# Fitting a nanobody to a Vibrionaceae sensor/response regulator

A protein surface that mixes hydrocarbon side chains with charged groups and exposed backbone poses a double problem. A binder must cover the nonpolar parts while finding partners for any polar groups it strips of water. Here the surface belonged to a probable sensor/response regulator hybrid from Vibrionaceae, possibly just one domain of it, and the binder was a nanobody (VHH).

Target sequence: MLVVDDIKMNQIIIKEMLSKLSIKPDITNNGIEALEAAKSKEYDIILMDCRMPEMDGFEATTKLRERAFKRPIIALTASTTKTERALCFDSGMDDVLTKPYRAADLLHLLTKWCHP

Starting nanobody: QVQLVESGGGVVQPGRSLRLSCAASGSISSNFEVGWYRQAPGKQRELVASIHEALDIINYADSVKGRFTISRDNSKNTMYLQMNSLKPEDTAVYYCYAGGPVVRGGTIYGVEAYWGQGTQVTVSS

The two are predicted to dock like this:
């Protein structure tokens, strides 16, 4: 599992939630680091923050799909607008998790997408 | 593998109570959500109540809040749904559910989901 978010507090929160599920994610700080991490390890799912410096989540997702990455990519977004939601799916993301999210929301999303 | 067996359904008058039970035939991971879904005729299956032990979370559908109580007896490997102040709109087949990510050594190995056969609850005057 890869988590991509540029904000340290968000990284701490999601790492704490996942630790309660006994999951140890890799954490990266932007889209450039995410692309580099995906070269060296096969991830079963990616949680991708949409708005980040250097390379945002939309561009990172587009590049991952161009590299034939086929596993689920889930958008992390603070926005509920139709425009933002359309950008998520148009870039190649499979689902959206709206910030702030609860541990239950994360669990349901993992249950939906993490199939063998 | 886990098998779930519901019991406690029946026909009752409005305002009365029922207690549903769900016995599991195997170990249920603390990473699993366990709970109850229901399906009324012509409607989609909906969440009623759930427990996630590892996250220490209990959820209820808005339509049952304050009337239904989910609980678990780990010594009996059994989950309960206490249904008070029953209404005609509570009429449905109630399904026990257990499922979630299978995690080993910090890695997700897949998702498992187990469903009971269903038990009918009918609230009729």
């Amino acid at each position: 599992m890869l988590v991509v978010d540029d904000i340290k507090m968000n990284q701490i929160i999601i790492k704490e939630m996942l630790s309660k599920l006994s999951i140890k994610p890799d954490i990266t700080n932007n889209g450039i680091e995410a692309l580099e991490a995906a070269k060296s390890k096969e991830y079963d799912i990616i949680l991708m923050d949409c708005r980040m410096p250097e390379m945002d989540g939309f561009e990172a997702t587009t590049k991952l799909r161009e590299r034939a990455f086929k596993r689920p990519i889930i958008a992390l977004t603070a926005s509920t607008t139709k425009t933002e939601r359309a950008l998520c799916f148009d870039s190649g993301m499979d689902d959206v998790l709206t910030k702030p999210y609860r541990a239950a929301d994360l669990l349901h999303l993992l249950t939906k997408w993490c199939h063998p | 593998q886990v098998q779930l067996v519901e019991s406690g359904g029946g026909v009752v008058q409005p305002g009365r109570s029922l207690r549903l039970s769900c016995a599991a035939s195997g170990s249920i991971s603390s990473n699993f959500e366990v709970g109850w879904y229901r399906q009324a005729p012509g409607k989609q299956r909906e969440l009623v109540a759930s427990i996630h032990e590892a996250l220490d979370i209990i959820n209820y559908a808005d339509s049952v809040k304050g009337r239904f109580t989910i609980s678990r007896d780990n010594s009996k490997n059994t989950m309960y749904l206490q249904m008070n102040s029953l209404k005609p709109e509570d009429t449905a087949v109630y399904y026990c559910y257990a499922g979630g990510p299978v995690v080993r050594g910090g890695t997700i190995y897949g998702v498992e989901a187990y469903w009971g056969q269903g038990t009918q609850v009918t609230v009729s005057s």

All structures and effects on binding were computed rather than measured, and may be mistaken. Each trial mutated the best design so far, called the parent sequence. Numbering is sequential rather than by an antibody scheme, and residues belong to the binder unless assigned to the target.

## 1. I57→Y + P101→L

The I57→Y + P101→L variant was predicted to bind far better and became the parent sequence. In CDR2, I57 had touched target A104, whereas tyrosine also covered target A103. In CDR3, P101 had met target L107 alone, whereas leucine added target L110 and T111. Wider coverage of this helical surface probably outweighed the hydrogen bonds lost by N31 and V111.

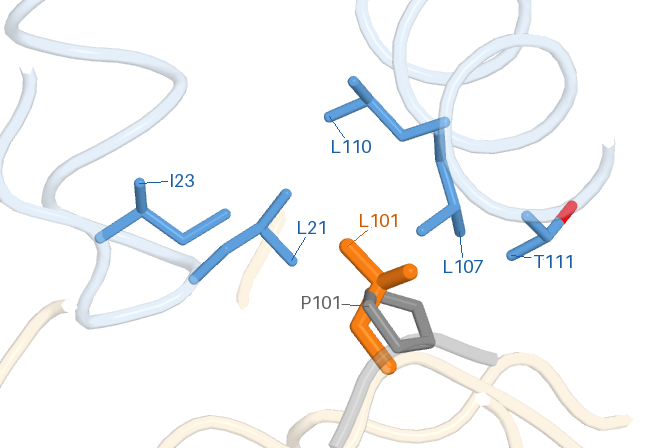
P101→L near target L107, L110 and T111, with the old side chain gray, the new one orange and target residues blue. In every panel, a dashed line is a polar contact in that particular model; the text goes by what most predictions agree on, which may be fewer bonds.

## 2. L101→I + V111→T

As a result of L101→I + V111→T, predicted affinity decreased. Isoleucine exchanged contact with target T111 for target L21, while the new CDR3 threonine lost valine's contact with target H115. N31 regained its hydrogen bond, apparently too little compensation.

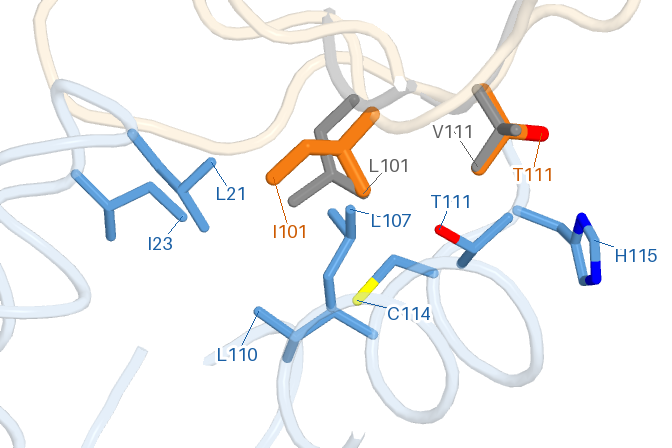
L101→I + V111→T beside target L21, L110, T111 and H115.

## 3. H52→Q + G106→S

With H52→Q + G106→S, modelled engagement was greatly impaired. Q52 in CDR2 still lay against target L107. In CDR3, G106 had formed a backbone hydrogen bond with target K24. Serine bonded instead to target M1 and K41, leaving the old partner to G105. E33 also lost target H108, suggesting a wider shift in the fit.

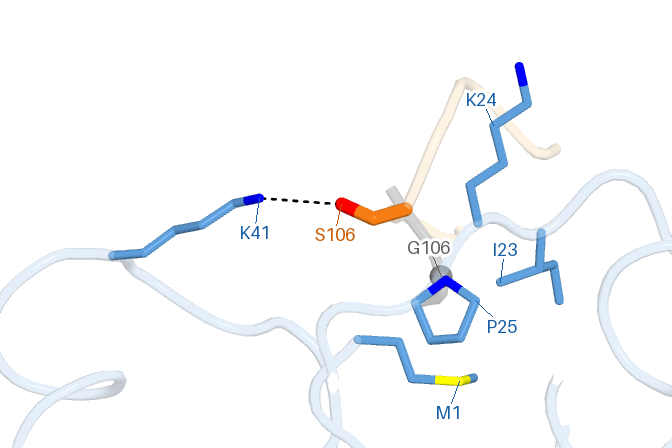
G106→S near target M1, K24 and K41, with the old binder laid onto the new pose.

## 4. L55→V + G106→E

The predicted effect of L55→V + G106→E was much weaker binding. Shortening L55 in CDR2 gave up target K20 and L107, though it added target A104. Glutamate kept the backbone bond to target K24 and rested against that residue, so the loss may partly reflect valine's shorter reach.

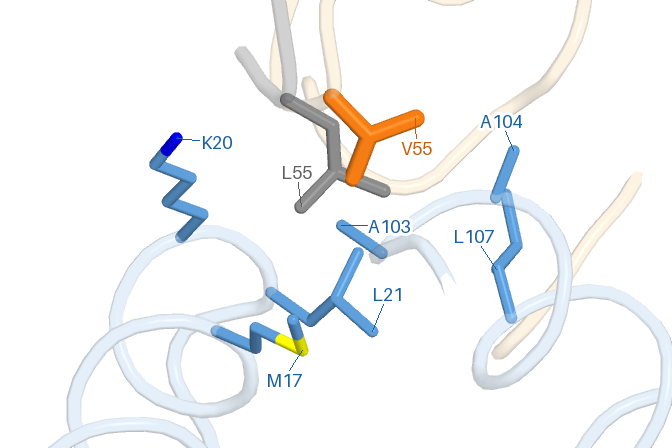
L55→V among target K20, L21, A103, A104 and L107.

## 5. G110→F + V111→L

The G110→F + V111→L variant was predicted to bind far worse and was dropped. In CDR3, G110 had grazed target C114 and P116, while V111 lay against target T111 and H115. The added bulk may not have fitted, but the variant could not be placed reliably.

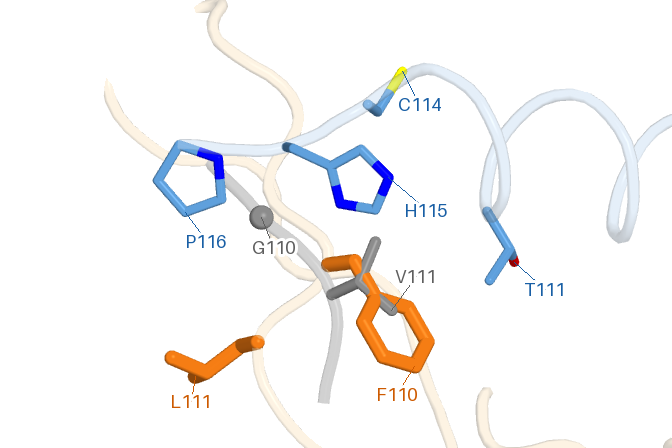
G110→F + V111→L near target T111, C114, H115 and P116.

## 6. N31→Q + L101→V

With N31→Q + L101→V, predicted affinity increased, and both mutations were carried forward. N31 in CDR1 had only skimmed the surface, but the longer glutamine lay on target L21 and hydrogen-bonded to target S22. Valine retained only target L110 of leucine's partners, while V111 gained target C114. Glutamine's reach plausibly helped, though neither mutation was tested alone.

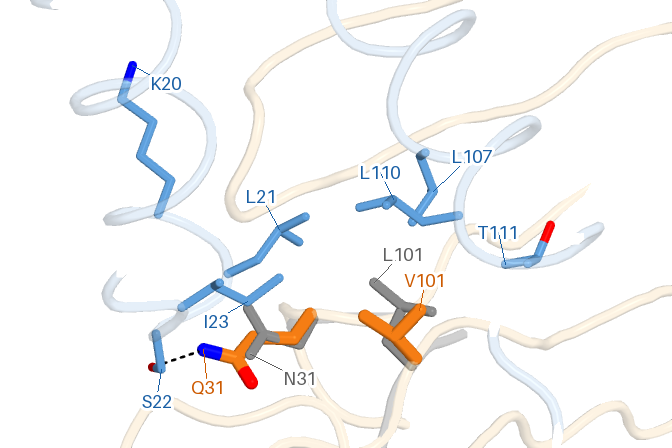
N31→Q + L101→V with target L21, S22, L107 and L110.

## 7. A54→V + L55→R

When the binder took on A54→V + L55→R, its expected engagement was severely impaired. A54 had hardly met target K20, but L55 had nestled among target M17, K20, L21, A103 and L107. No dependable pose emerged, although a positive charge would plausibly suit this largely nonpolar patch poorly.

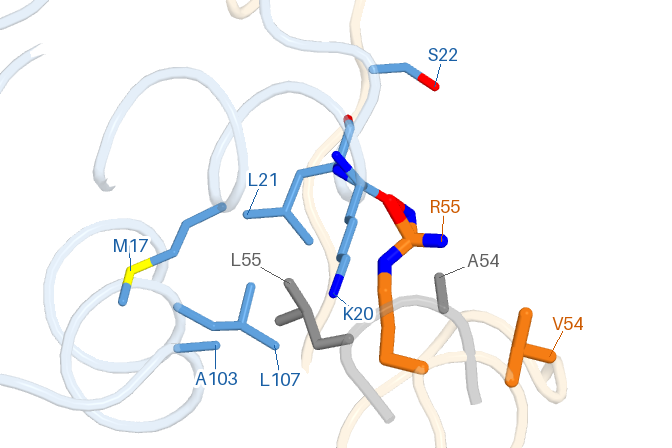
A54→V + L55→R near target M17, K20, L21 and A103.

## 8. V103→I + T107→G

The expected effect of V103→I + T107→G, both in CDR3, was weaker binding. Isoleucine kept valine's contacts with target S22 and I23, and glycine lost only a glancing contact with target D44. These small differences did not explain the decline.

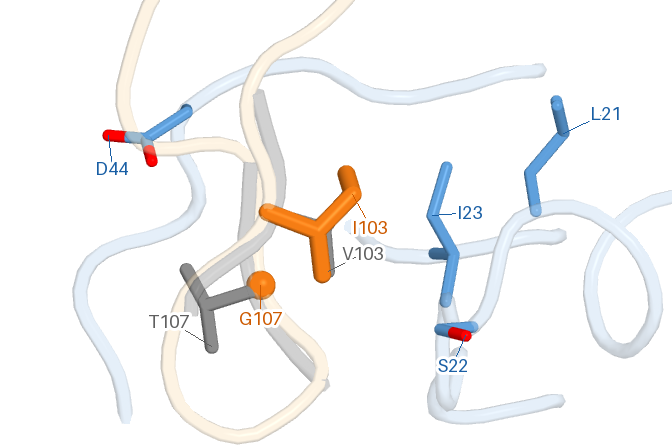
V103→I + T107→G beside target S22, I23 and D44.

## 9. G106→H + V111→S

The G106→H + V111→S variant was computed to bind worse and was set aside. Histidine kept the bond to target K24 and added one to the backbone of target S22. Serine bonded to the backbone of target T111 and C114 but lost valine's packing against target C114 and H115. New hydrogen bonds must repay the cost of displacing water, and these may not have done so.

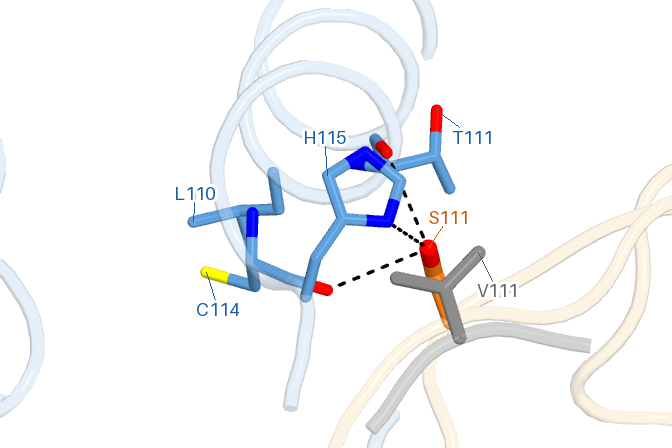
V111→S near target T111, C114 and H115.

## 10. Q31→N + Y57→I

As a result of Q31→N + Y57→I, which restored two starting residues, predicted affinity fell sharply. Asparagine bonded to the backbone of target L21 instead of to target S22, and isoleucine lost target A103. Hydrogen bonds from E33 to target H108 and from N59 to target R102 also disappeared, suggesting that one or both replaced residues had helped to seat others.

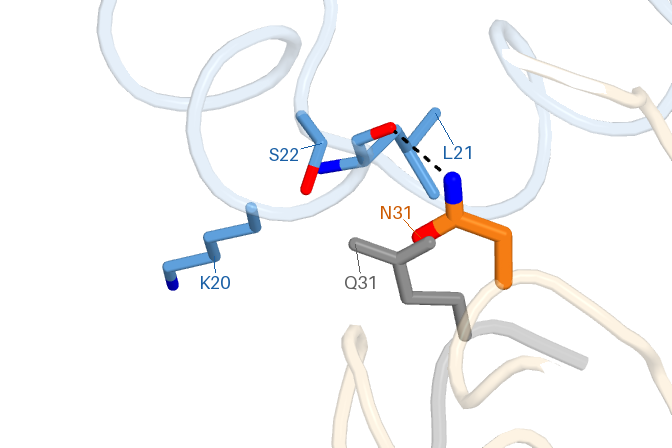
Q31→N beside target K20, L21 and S22.

## 11. N59→I + V101→K

With N59→I + V101→K, modelled engagement was greatly impaired. Isoleucine in CDR2 could not reproduce asparagine's hydrogen bond to target R102. Lysine left target L110 without finding a steady partner, as might be expected of a charge facing hydrocarbon. V103 and G106 also lost their hold on target S22 through K24.

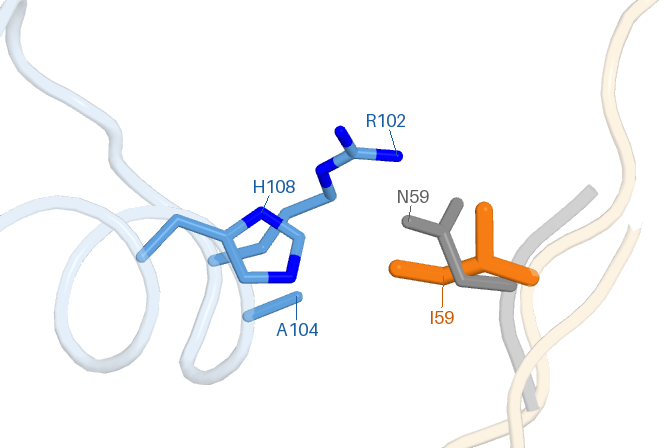
N59→I near target R102, A104 and H108.

## 12. E33→R + L55→G

The computed effect of E33→R + L55→G was far weaker binding. E33 in CDR1 had lain against target L107 and H108, hydrogen-bonding to the latter. Arginine reversed its charge, while glycine removed the side chain spanning target M17, L21 and A103. Either could have been costly, but the new pose was too uncertain to interpret.

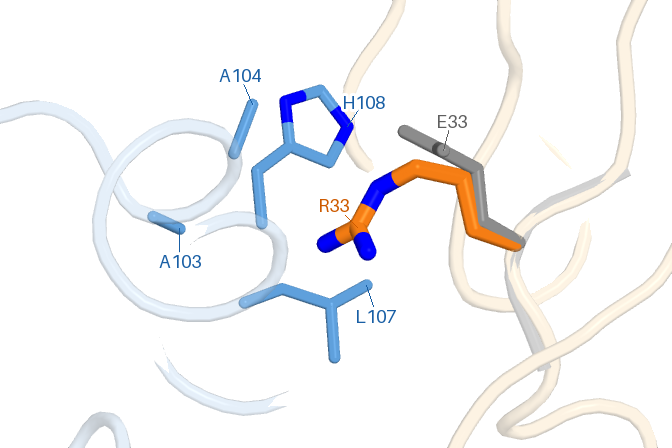
E33→R near target L107 and H108, with the variant laid onto the earlier design's pose.

## 13. Y57→W + G106→Y

The Y57→W + G106→Y variant was predicted to bind far worse and was discarded. Y57 had covered target A103 and A104, and G106 had paired with the backbone of target K24. Larger side chains may have crowded either spot, though no trustworthy arrangement was found.

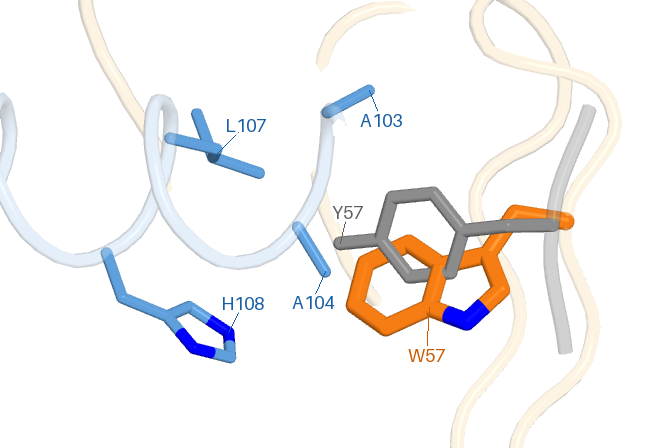
Y57→W beside target A103, A104, L107 and H108.

## 14. H52→Y + G106→L

After H52→Y + G106→L, computed affinity decreased steeply. H52 had only brushed target L21 and L107, and leucine added bulk where glycine had met target K24. The complex could not be modelled with confidence, leaving the cause unresolved.

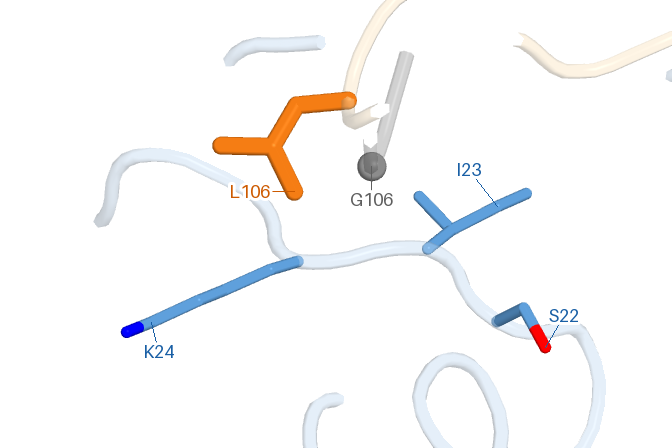
G106→L near target S22, I23 and K24.

## 15. F32→Y + G99→Q

When the binder took on F32→Y + G99→Q, its predicted engagement was enhanced, and this variant became the parent sequence. Glutamine in CDR3 reached target T111, where glycine had made no lasting contact. Residue 32 in CDR1 had no steady partner before or after, though an indirect contribution remained possible. The gain came despite N59 losing its bond to target R102 and I108 leaving target L110.

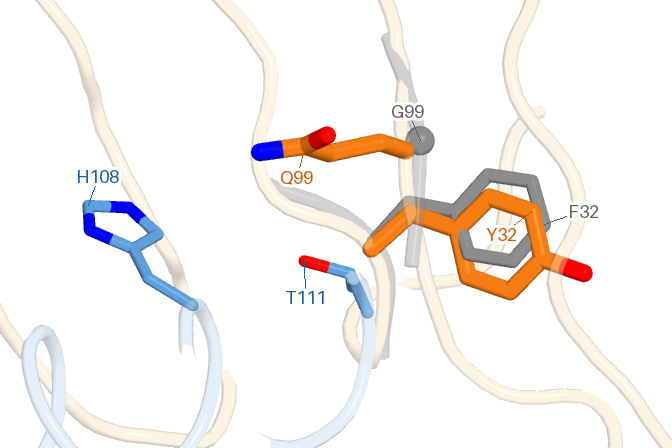
F32→Y + G99→Q with target H108 and T111.

## 16. G106→L + I108→V

The predicted effect of G106→L + I108→V was much weaker binding. Leucine rested against target K24 but lacked glycine's backbone bond to it. Valine in CDR3 retained isoleucine's partners, target I23 and C114, so the change at position 106 seemed the likelier cause.

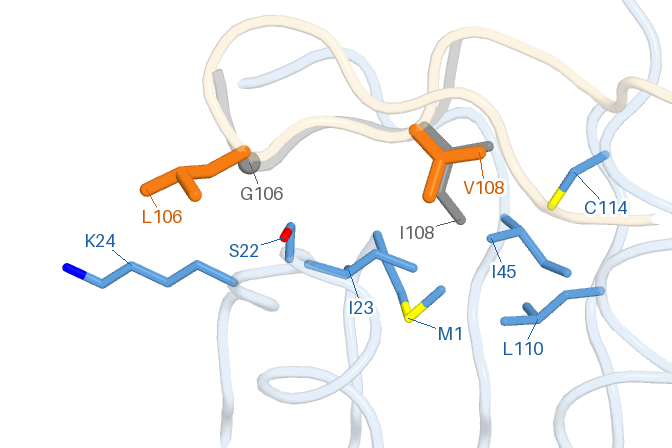
G106→L + I108→V near target I23, K24 and C114.

## 17. E33→T + V103→A

The E33→T + V103→A variant was expected to bind far worse and was dropped. Threonine lost the hydrogen bond to target H108, and alanine scarcely reached target S22 and I23. Both side chains appeared too short, and the bond from G106 to target K24 also vanished.

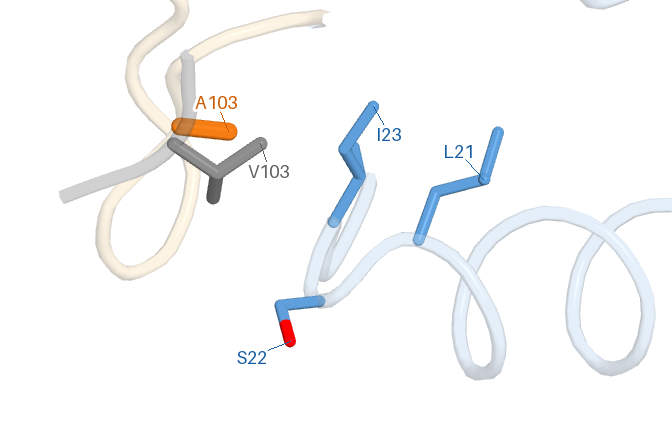
V103→A beside target L21, S22 and I23.

## 18. Y57→R + Y109→W

As a result of Y57→R + Y109→W, predicted affinity decreased greatly. Arginine gave up target A103 and A104 and lay against target R102, where the like charges probably repelled. In CDR3, tryptophan merely grazed target P116, as tyrosine had.

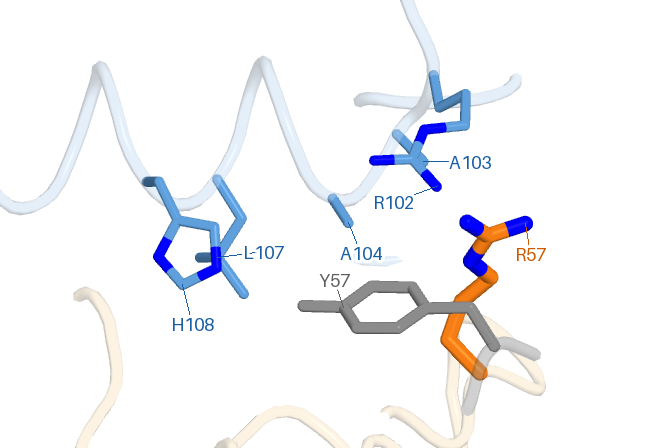
Y57→R near target R102, A103 and A104.

## What the predictions favored

The best design came from trial 15 and carried N31→Q + F32→Y + I57→Y + G99→Q + P101→V. It was predicted to bind far better than the starting nanobody, through a confidently modelled interface.

Final nanobody: QVQLVESGGGVVQPGRSLRLSCAASGSISSQYEVGWYRQAPGKQRELVASIHEALDYINYADSVKGRFTISRDNSKNTMYLQMNSLKPEDTAVYYCYAQGVVVRGGTIYGVEAYWGQGTQVTVSS

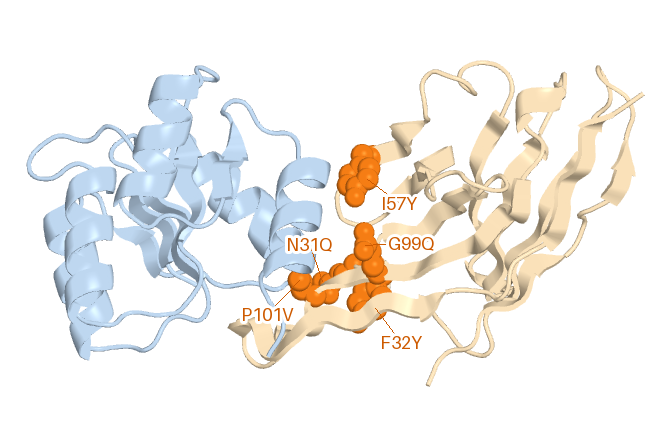
The final complex, with the target pale blue, the binder pale orange and side chains that differ from the start as orange spheres.

The predictions favored closely fitted nonpolar contacts. L55 spanned target M17, K20, L21 and A103, with Y57 over target A103 and A104. In CDR3, V101 met target L110, V103 and I108 shared target I23, and V111 covered target T111, C114 and H115, while Q99 added contact with target T111. The favored polar side chains were long enough to reach their partners: Q31 bonded to target S22 and the backbone of target K20, and E33 to target H108. G106 paired backbone to backbone with target K24.

Because mutations came in pairs, individual preferences remain inferences. Every variant that replaced G106, L55 or V111 fared worse. The predictions also disfavored positive charge at positions 33, 55, 57 and 101, added bulk at 110, and the exchange of nonpolar packing for extra hydrogen bonds.